# Minibinder interface with bacterial type-4 uracil-DNA glycosylase

Target, type-4 uracil-DNA glycosylase from Bacteria: MIEIENILRNELNTGEKELIYDPVVSQVSRDSHAELNELEKSIQGCSLCKLHTHRTNLVFGDGNPNAELMFIGEGPGADEDFQGKPFVGRAGKLLDRIIAAMGFDRKDVYIGNIVKCRPPDNRTPEADEILACSPVIFKQIKIIKPKVICCLGLPAAQTILKTNQPMKSLRGKFFNFGGIKVLPTYHPAYVLRNPNIARPLVWEDVQKIMDLFGKKKQ

Starting binder: QSPAERYAELAKLKRELIYIILPLISRWTAVEEAKDKDPALAADYERQIAEYLAQYFAVVTEMIMLQ

Predicted structure:
């Protein structure tokens, strides 16, 4: 509560200058790398939700600051929390193989999660935790300006698309998010638990992204 | 409605939400610091704060995407 109060009071003090829409400021081009670094610094030590009490490291995101393709998952697991990097555990290694099969290098995309702190026991993030943390992923999207977002798992898809629909209804379809194409698919961790069912479906889904980028793959 | 008009509308709503949330936090703090805490009253303030914070973050998200 105290950190939330301080943040809100600071918004009042600085926000009066932001009440005026300034086209010149909006047209000022900034280096996406510098903007992402500033954003990461601004959330250092964040305590807006209860997940901060259990994290070892805040997992901001990683990759190309000008990526045309962005992957957005649910939240950090144990390996990610320890290393401070997204998707570095078993699910992350499967994602690396998927990215490579799509004809991309991991370094050419951007990878992040809708929450930046590991939930206790890797539970699904709660709605209040997602709402408090989600401005960060939306700021990252605005800075990076991707052409395509691949949402990995239901919490990411529902957050980005602002919907309550189930994954069966969402996966493999392109949705429009402010001119950005969004494609939901199963999370790599779900694929690891259900390889015979989920692996072909994920491959079917991501081939639609490959088509948009002119990638041909067997 | 123009992006500038929508942004100004959202900025006004953001400020209104802050002016609702801050007094609720102050009242919650007073209950939490009382010697004979009222857990039901604290929980009610927490519920109200969470509801308005959800609206605040939704507004902030839309403002980010308009820029």
């Amino acid at each position: 509560m105290i950190e939330i109060e301080n943040i809100l009071r600071n918004e009042l003090n600085t926000g009066e200058k932001e009440l005026i829409y300034d086209p010149v400021v909006s047209q000022v081009s900034r280096d996406s790398h510098a903007e992402l670094n500033e954003l990461e610094k601004s959330i250092q030590g964040c305590s807006l939700c209860k997940l901060h009490t259990h994290r070892t490291n805040l997992v901001f995101g990683d990759g190309n600051p000008n990526a045309e393709l962005m992957f957005i998952g649910e939240g950090p697991g144990a390996d990610e929390d320890f290393q401070g990097k997204p998707f570095v555990g078993r699910a992350g290694k499967l994602l690396d193989r998927i990215i490579a099969a799509m004809g991309f290098d991991r370094k050419d995309v951007y990878i992040g999660n809708i929450v930046k702190c590991r939930p206790p026991d890797n539970r699904t993030p709660e709605a209040d935790e997602i709402l408090a943390c989600s401005p960060v992923i939306f700021k990252q999207i605005k800075i990076i300006k991707p052409k395509v977002i691949c949402c990995l798992g239901l919490p990411a898809a529902q957050t980005i698309l602002k919907t309550n629909q189930p994954m069966k209804s969402l996966r493999g379809k392109f949705f429009n998010f402010g001119g950005i194409k969004v494609l939901p698919t199963y999370h790599p961790a779900y694929v690891l638990r259900n390889p015979n069912i989920a692996r072909p479906l994920v491959w079917e889904d991501v081939q639609k992204i490959m088509d948009l980028f002119g990638k041909k793959k067997q | 409605q123009s992006p500038a008009e929508r942004y100004a509308e959202l900025a006004k709503l953001k400020r209104e939400l802050i002016y609702i949330i801050l007094p609720l936090i102050s009242r919650w703090t007073a209950v939490e610091e009382a010697k004979d805490k009222d857990p039901a009253l604290a929980a009610d303030y927490e519920r109200q704060i969470a509801e308005y914070l959800a609206q605040y973050f939704a507004v902030v998200t839309e403002m980010i995407m308009l820029q």

All structures here were computed models of the binder on its target, and all binding outcomes were predictions from them, not measurements.

## Helix 1 and the target's N-terminal segment

Step 1 was I21Q, in the binder's first helix, where the isoleucine lay against target L8. With this change, predicted binding to the target went down sharply. The variant could not be placed reliably on the target, so there were no new contacts to read. A polar amide was probably a poor partner for the hydrocarbon side chain of L8. The starting binder remained the parent, the best design so far.

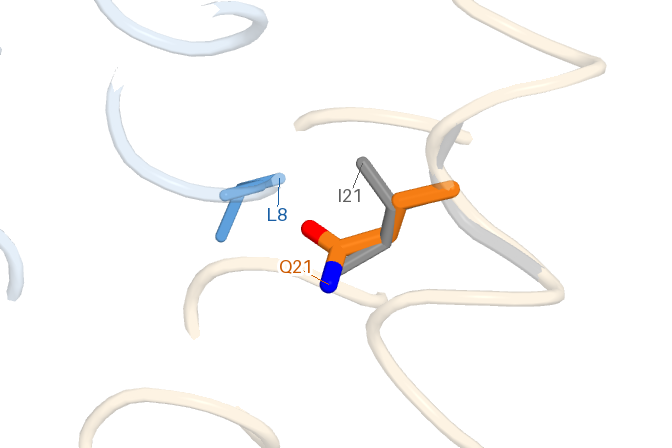
I21Q beside target L8, with the variant laid onto the parent's pose, the old side chain in gray, the new one in orange and the target residue in blue. The close-ups each come from a single predicted structure, whose polar contacts are dashed; only those that persist from model to model count as bonds in the text.

Step 2, I25H, replaced an isoleucine one turn further along, which touched target M1 and E5. For this variant, the computed affinity declined, and the change was dropped. The histidine kept both neighbors and formed hydrogen bonds to E5 and the backbone of M1, while binder M65 gained a backbone hydrogen bond to target K142. These bonds may not have repaid the cost of fitting a rigid, polar ring into the site and stripping it of water.

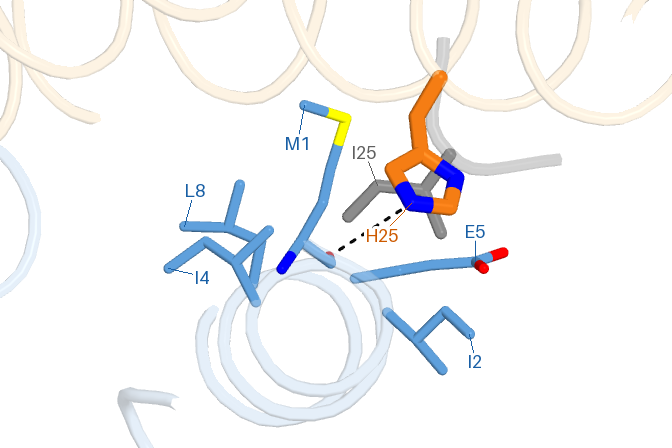
I25H with target M1, I2, I4, E5 and L8.

Step 3, Y7F, removed the hydroxyl from a helix 1 tyrosine that only grazed target E18 and Y21. Given this change, the binder was expected to bind about as well as before. The phenylalanine rested on target L19 and Y21, and binder I18 picked up a contact with target E11. The hydroxyl seemed dispensable, but the added packing brought no clear benefit, so the parent kept Y7.

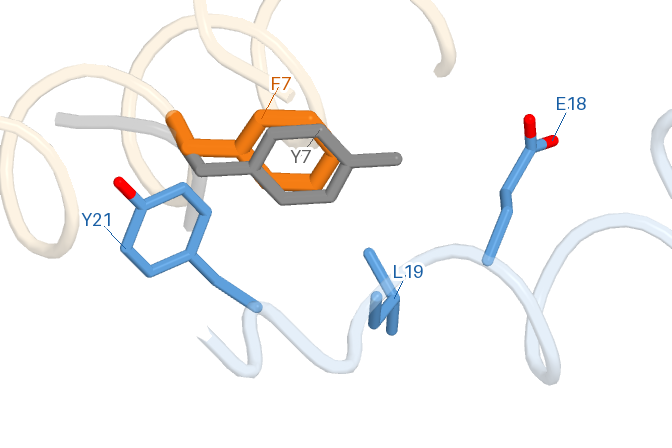
Y7F with target E18, L19 and Y21.

## Helix 2 and its target neighbors

Step 4 was I64E, near the end of the binder's second helix, where the isoleucine sat among target P135, F138, K139 and K142. When this change was made, modeled binding fell steeply, and it was not kept. No dependable bound arrangement emerged. The nearby lysines might have looked like partners for glutamate, but the proline, the aromatic ring and the lysines' hydrocarbon stems probably formed a nonpolar seat where burying a charge was costly.

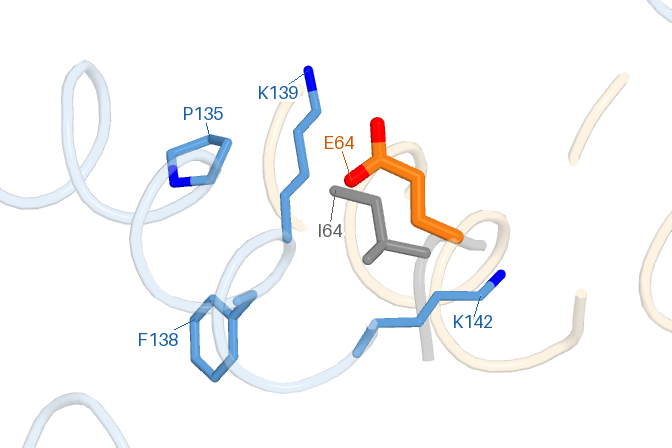
I64E with target P135, F138, K139 and K142.

Step 5, A54M, lengthened a helix 2 residue that had only marginal contact with target L131. For the A54M variant, the predicted affinity improved, and it became the parent. The methionine reached target K162, and the contacts around it shifted. Binder Y56 gained target L131, binder F57 moved from target L131 and A132 to S134 and F138, and binder V60 lost target P135. The long side chain probably covered surface that alanine could not reach, although the resettling of the helix may also have contributed.

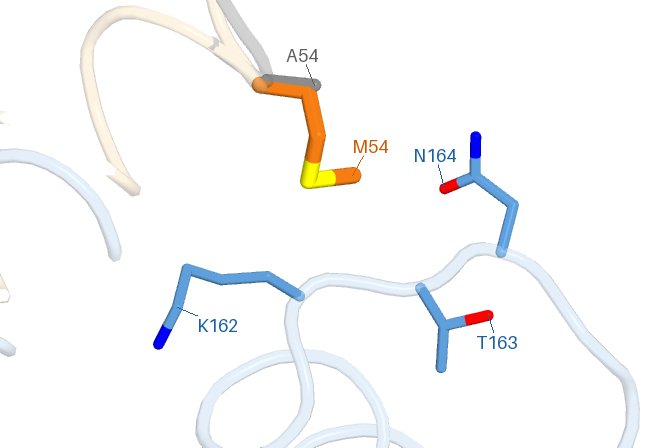
A54M with target K162, T163 and N164, the old binder laid onto the new pose.

Step 6 introduced E46F into the A54M parent, early in helix 2, where the glutamate just brushed target M1. With phenylalanine there, the binder was predicted to bind worse, and E46 stayed. The ring did settle against M1, so the contacts alone did not explain the loss. Possibly the position was exposed enough to favor a charged, well-hydrated side chain over an aromatic one.

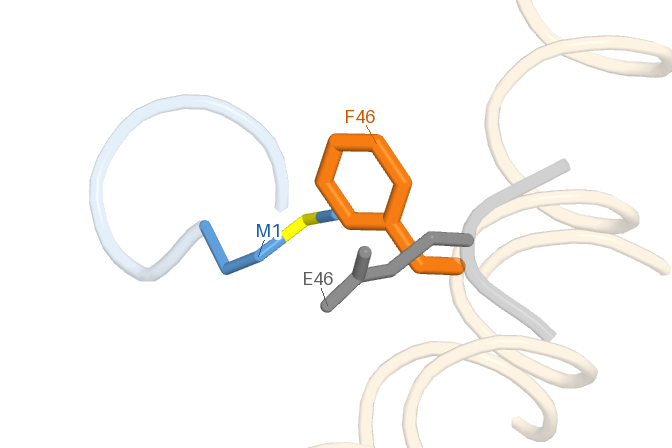
E46F beside target M1.

Step 7, F57M, replaced a helix 2 ring that in this parent pressed against target S134, F138, T159 and K162. With this change, computed binding went up by a large margin, and A54M/F57M became the parent. The methionine lay on target L131 and P135, and binder L53 also gained contact with L131. A slimmer, flexible side chain may have let the helix sit more comfortably on this nonpolar patch. The change was tried only with M54 present, so its effect on the starting binder was unknown.

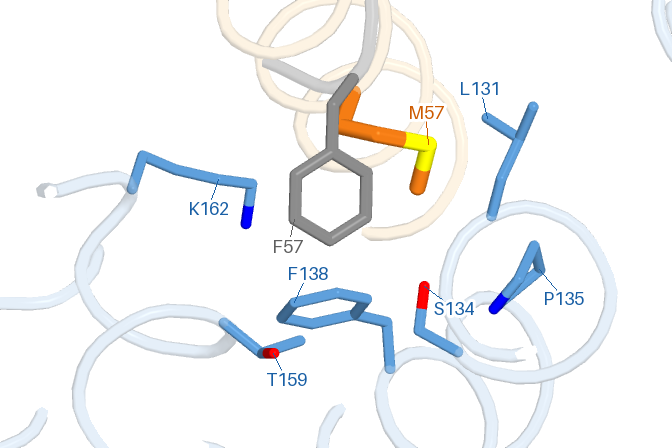
F57M with target L131, S134, P135, F138, T159 and K162.

## Contacts around target L12, F177 and Y21

Step 8 was Y19I, at a helix 1 tyrosine that leaned on target L12. For this variant, the modeled affinity held roughly steady, and the parent was unchanged. The isoleucine made no lasting contact with the target, and binder L22 lost touch with target L8. Both lost contacts appeared to be of modest value, perhaps because binder I18 also covered these leucines in the parent.

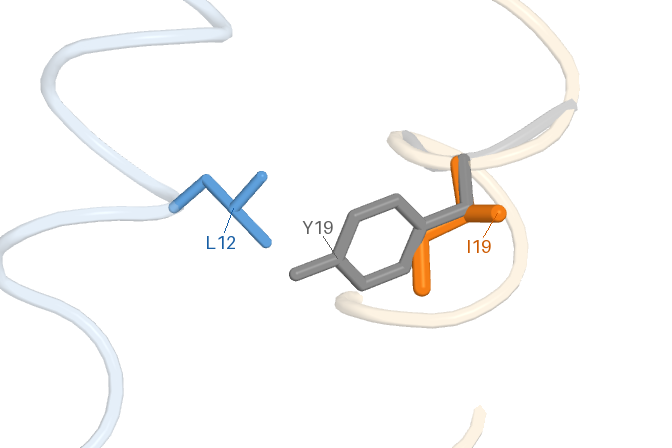
Y19I beside target L12.

Step 9, M65N, altered the end of helix 2, where the methionine lay against target K142 and F177. Given asparagine here, the binder was expected to bind far worse, so M65 was retained. The modeled complex was too uncertain for its contacts to be interpreted. Being shorter and polar, asparagine probably could neither reach the F177 ring nor offer it the nonpolar surface that methionine had.

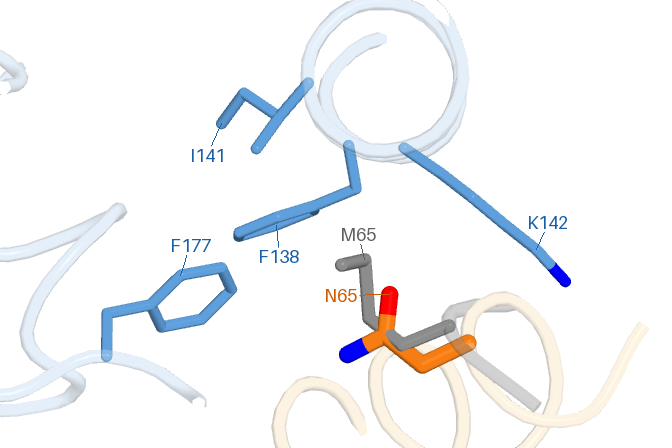
M65N with target F138, I141, K142 and F177.

Step 10, L22V, shortened a helix 1 side chain that touched target E5, L8 and R9. When this change was made, predicted binding stayed about where it was, and the parent kept its leucine. The valine still met E5 and R9 but no longer reached L8. As in step 8, the contact between binder position 22 and target L8 seemed expendable, and a smaller nonpolar residue was apparently enough.

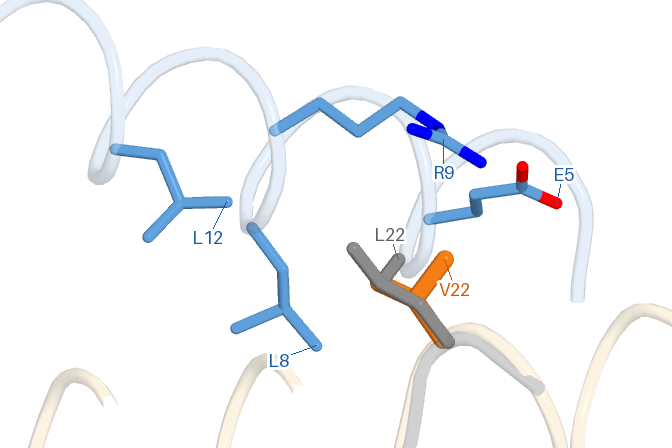
L22V with target E5, L8, R9 and L12.

Step 11 was A4L, near the start of helix 1, where the alanine rested on target Y21. For the A4L variant, the computed affinity was essentially unchanged, and it was not carried forward. The leucine found no consistent partner on the target, and binder Q67 lost its backbone hydrogen bond to target S26. The larger side chain thus added no packing, which suggested a peripheral position that contributed little.

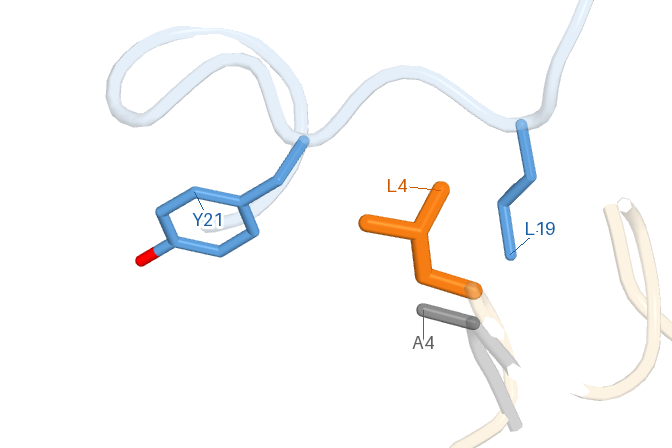
A4L with target L19 and Y21.

## The sites at target K162, M1 and F138

Step 12, A58Q, placed a longer, polar side chain on helix 2, where the alanine touched target K162. Given this change, the binder was predicted to bind much as the parent did, and A58 stayed. The glutamine lay against the same lysine and found no further partner. There was probably room for its amide to remain in water, at little cost or benefit.

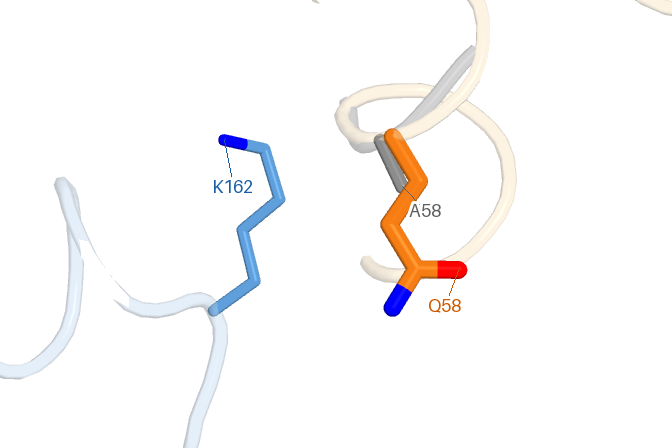
A58Q beside target K162.

Step 13, E46Y, returned to the binder's E46, which in the current parent lay against target M1. With tyrosine in its place, modeled binding went down, and the change was discarded. The tyrosine also contacted M1, so again the contacts gave no explanation. Since phenylalanine had fared similarly, the likely cause was something the two changes shared, either the bulk of the ring or the loss of negative charge.

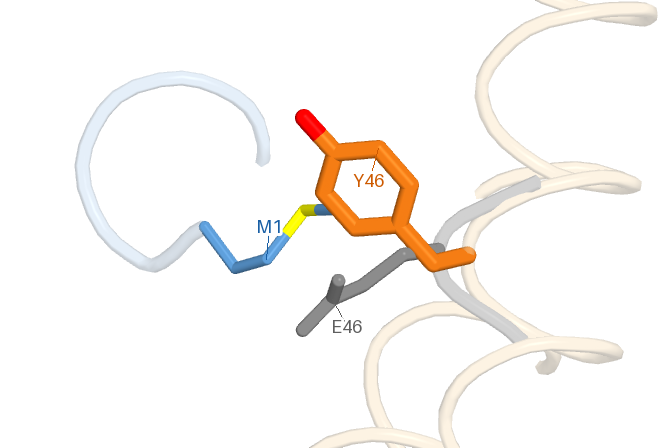
E46Y beside target M1.

Step 14, I64M, exchanged one nonpolar side chain for another where the binder's isoleucine met target P135, F138 and K139. For this variant, the predicted affinity declined sharply, and I64 was kept. The methionine held those neighbors and made a backbone hydrogen bond to target K142, but binder M57 lost target P135. Together with I64E, this suggested that the site depended on shape as well as nonpolar character. Compact, branched isoleucine may have seated the helix in a way the longer side chains could not.

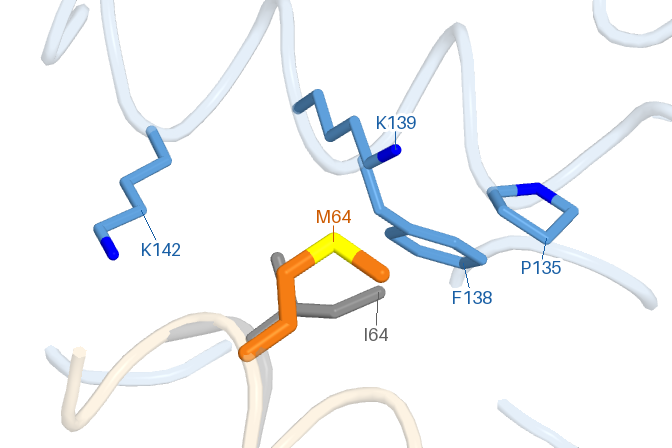
I64M with target P135, F138, K139 and K142.

Step 15, I25G, removed the helix 1 side chain that covered target M1, I4 and E5. With glycine there, the binder was expected to bind about the same, and the parent stood. The glycine only skimmed M1 and E5, binder L22 lost target L8, and binder S26 gained a backbone hydrogen bond to target E5. That bond may have offset the lost packing. In light of I25H, an ill-fitting side chain here seemed to cost more than having none.

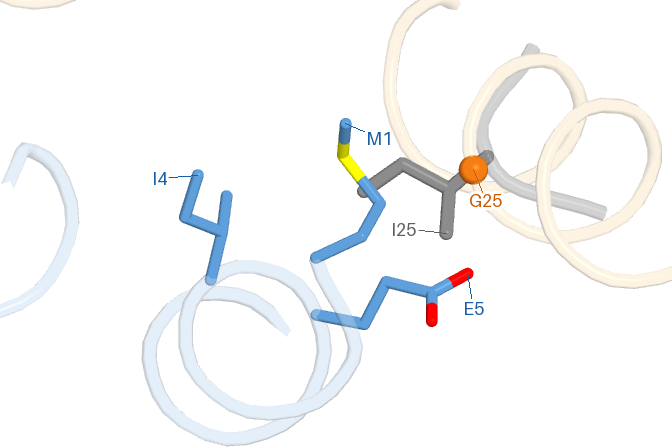
I25G with target M1, I4 and E5.

Step 16, A58R, replaced the binder alanine next to target K162 with a long, positively charged residue. When this change was made, computed binding hardly moved, and it was not adopted. The arginine lay along K162 and formed a hydrogen bond to its backbone. Any gain may have been balanced by the nearness of like charges or the cost of ordering a flexible chain. As with glutamine, the position appeared tolerant.

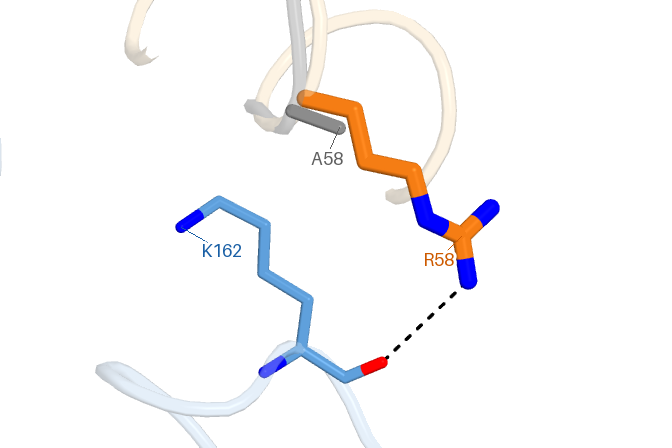
A58R beside target K162.

## The interface as a whole

The best design was A54M/F57M, which was predicted to bind far better than the starting binder and had a confidently modeled interface.

Final binder: QSPAERYAELAKLKRELIYIILPLISRWTAVEEAKDKDPALAADYERQIAEYLMQYMAVVTEMIMLQ

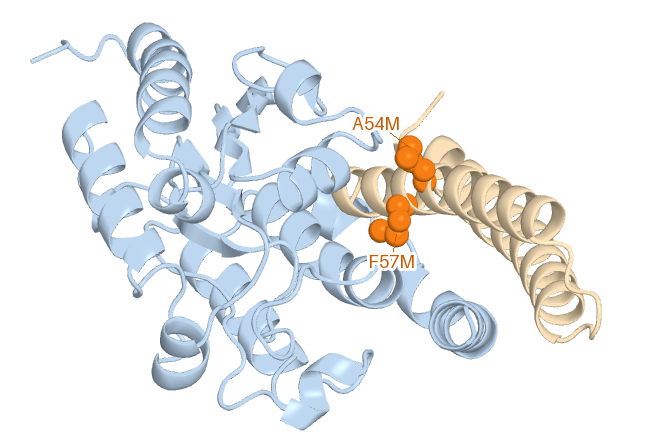
The whole final complex, with the target in pale blue, the binder in pale orange and the side chains changed by A54M/F57M as orange spheres.

The predictions favored well-fitted nonpolar side chains along binder helix 2. These were methionine at 54 reaching target K162 and T163, methionine over phenylalanine at 57 on target L131 and P135, isoleucine at 64 against target P135, F138 and K139, and methionine at 65 beside target K142 and F177. On helix 1, they favored nonpolar isoleucine at 21 against target L8. Binder positions 4, 7, 19, 22 and 58 accepted the replacements tried without a clear gain or loss, and position 25 accepted glycine.

The changes to avoid, by these predictions, were polar or charged residues at binder positions 21, 64 and 65, methionine at 64, histidine at 25, and aromatic rings in place of E46. Extra hydrogen bonds and extra bulk did not reliably raise predicted affinity. The models responded best when a nonpolar side chain had the length and shape to suit the patch of target it faced.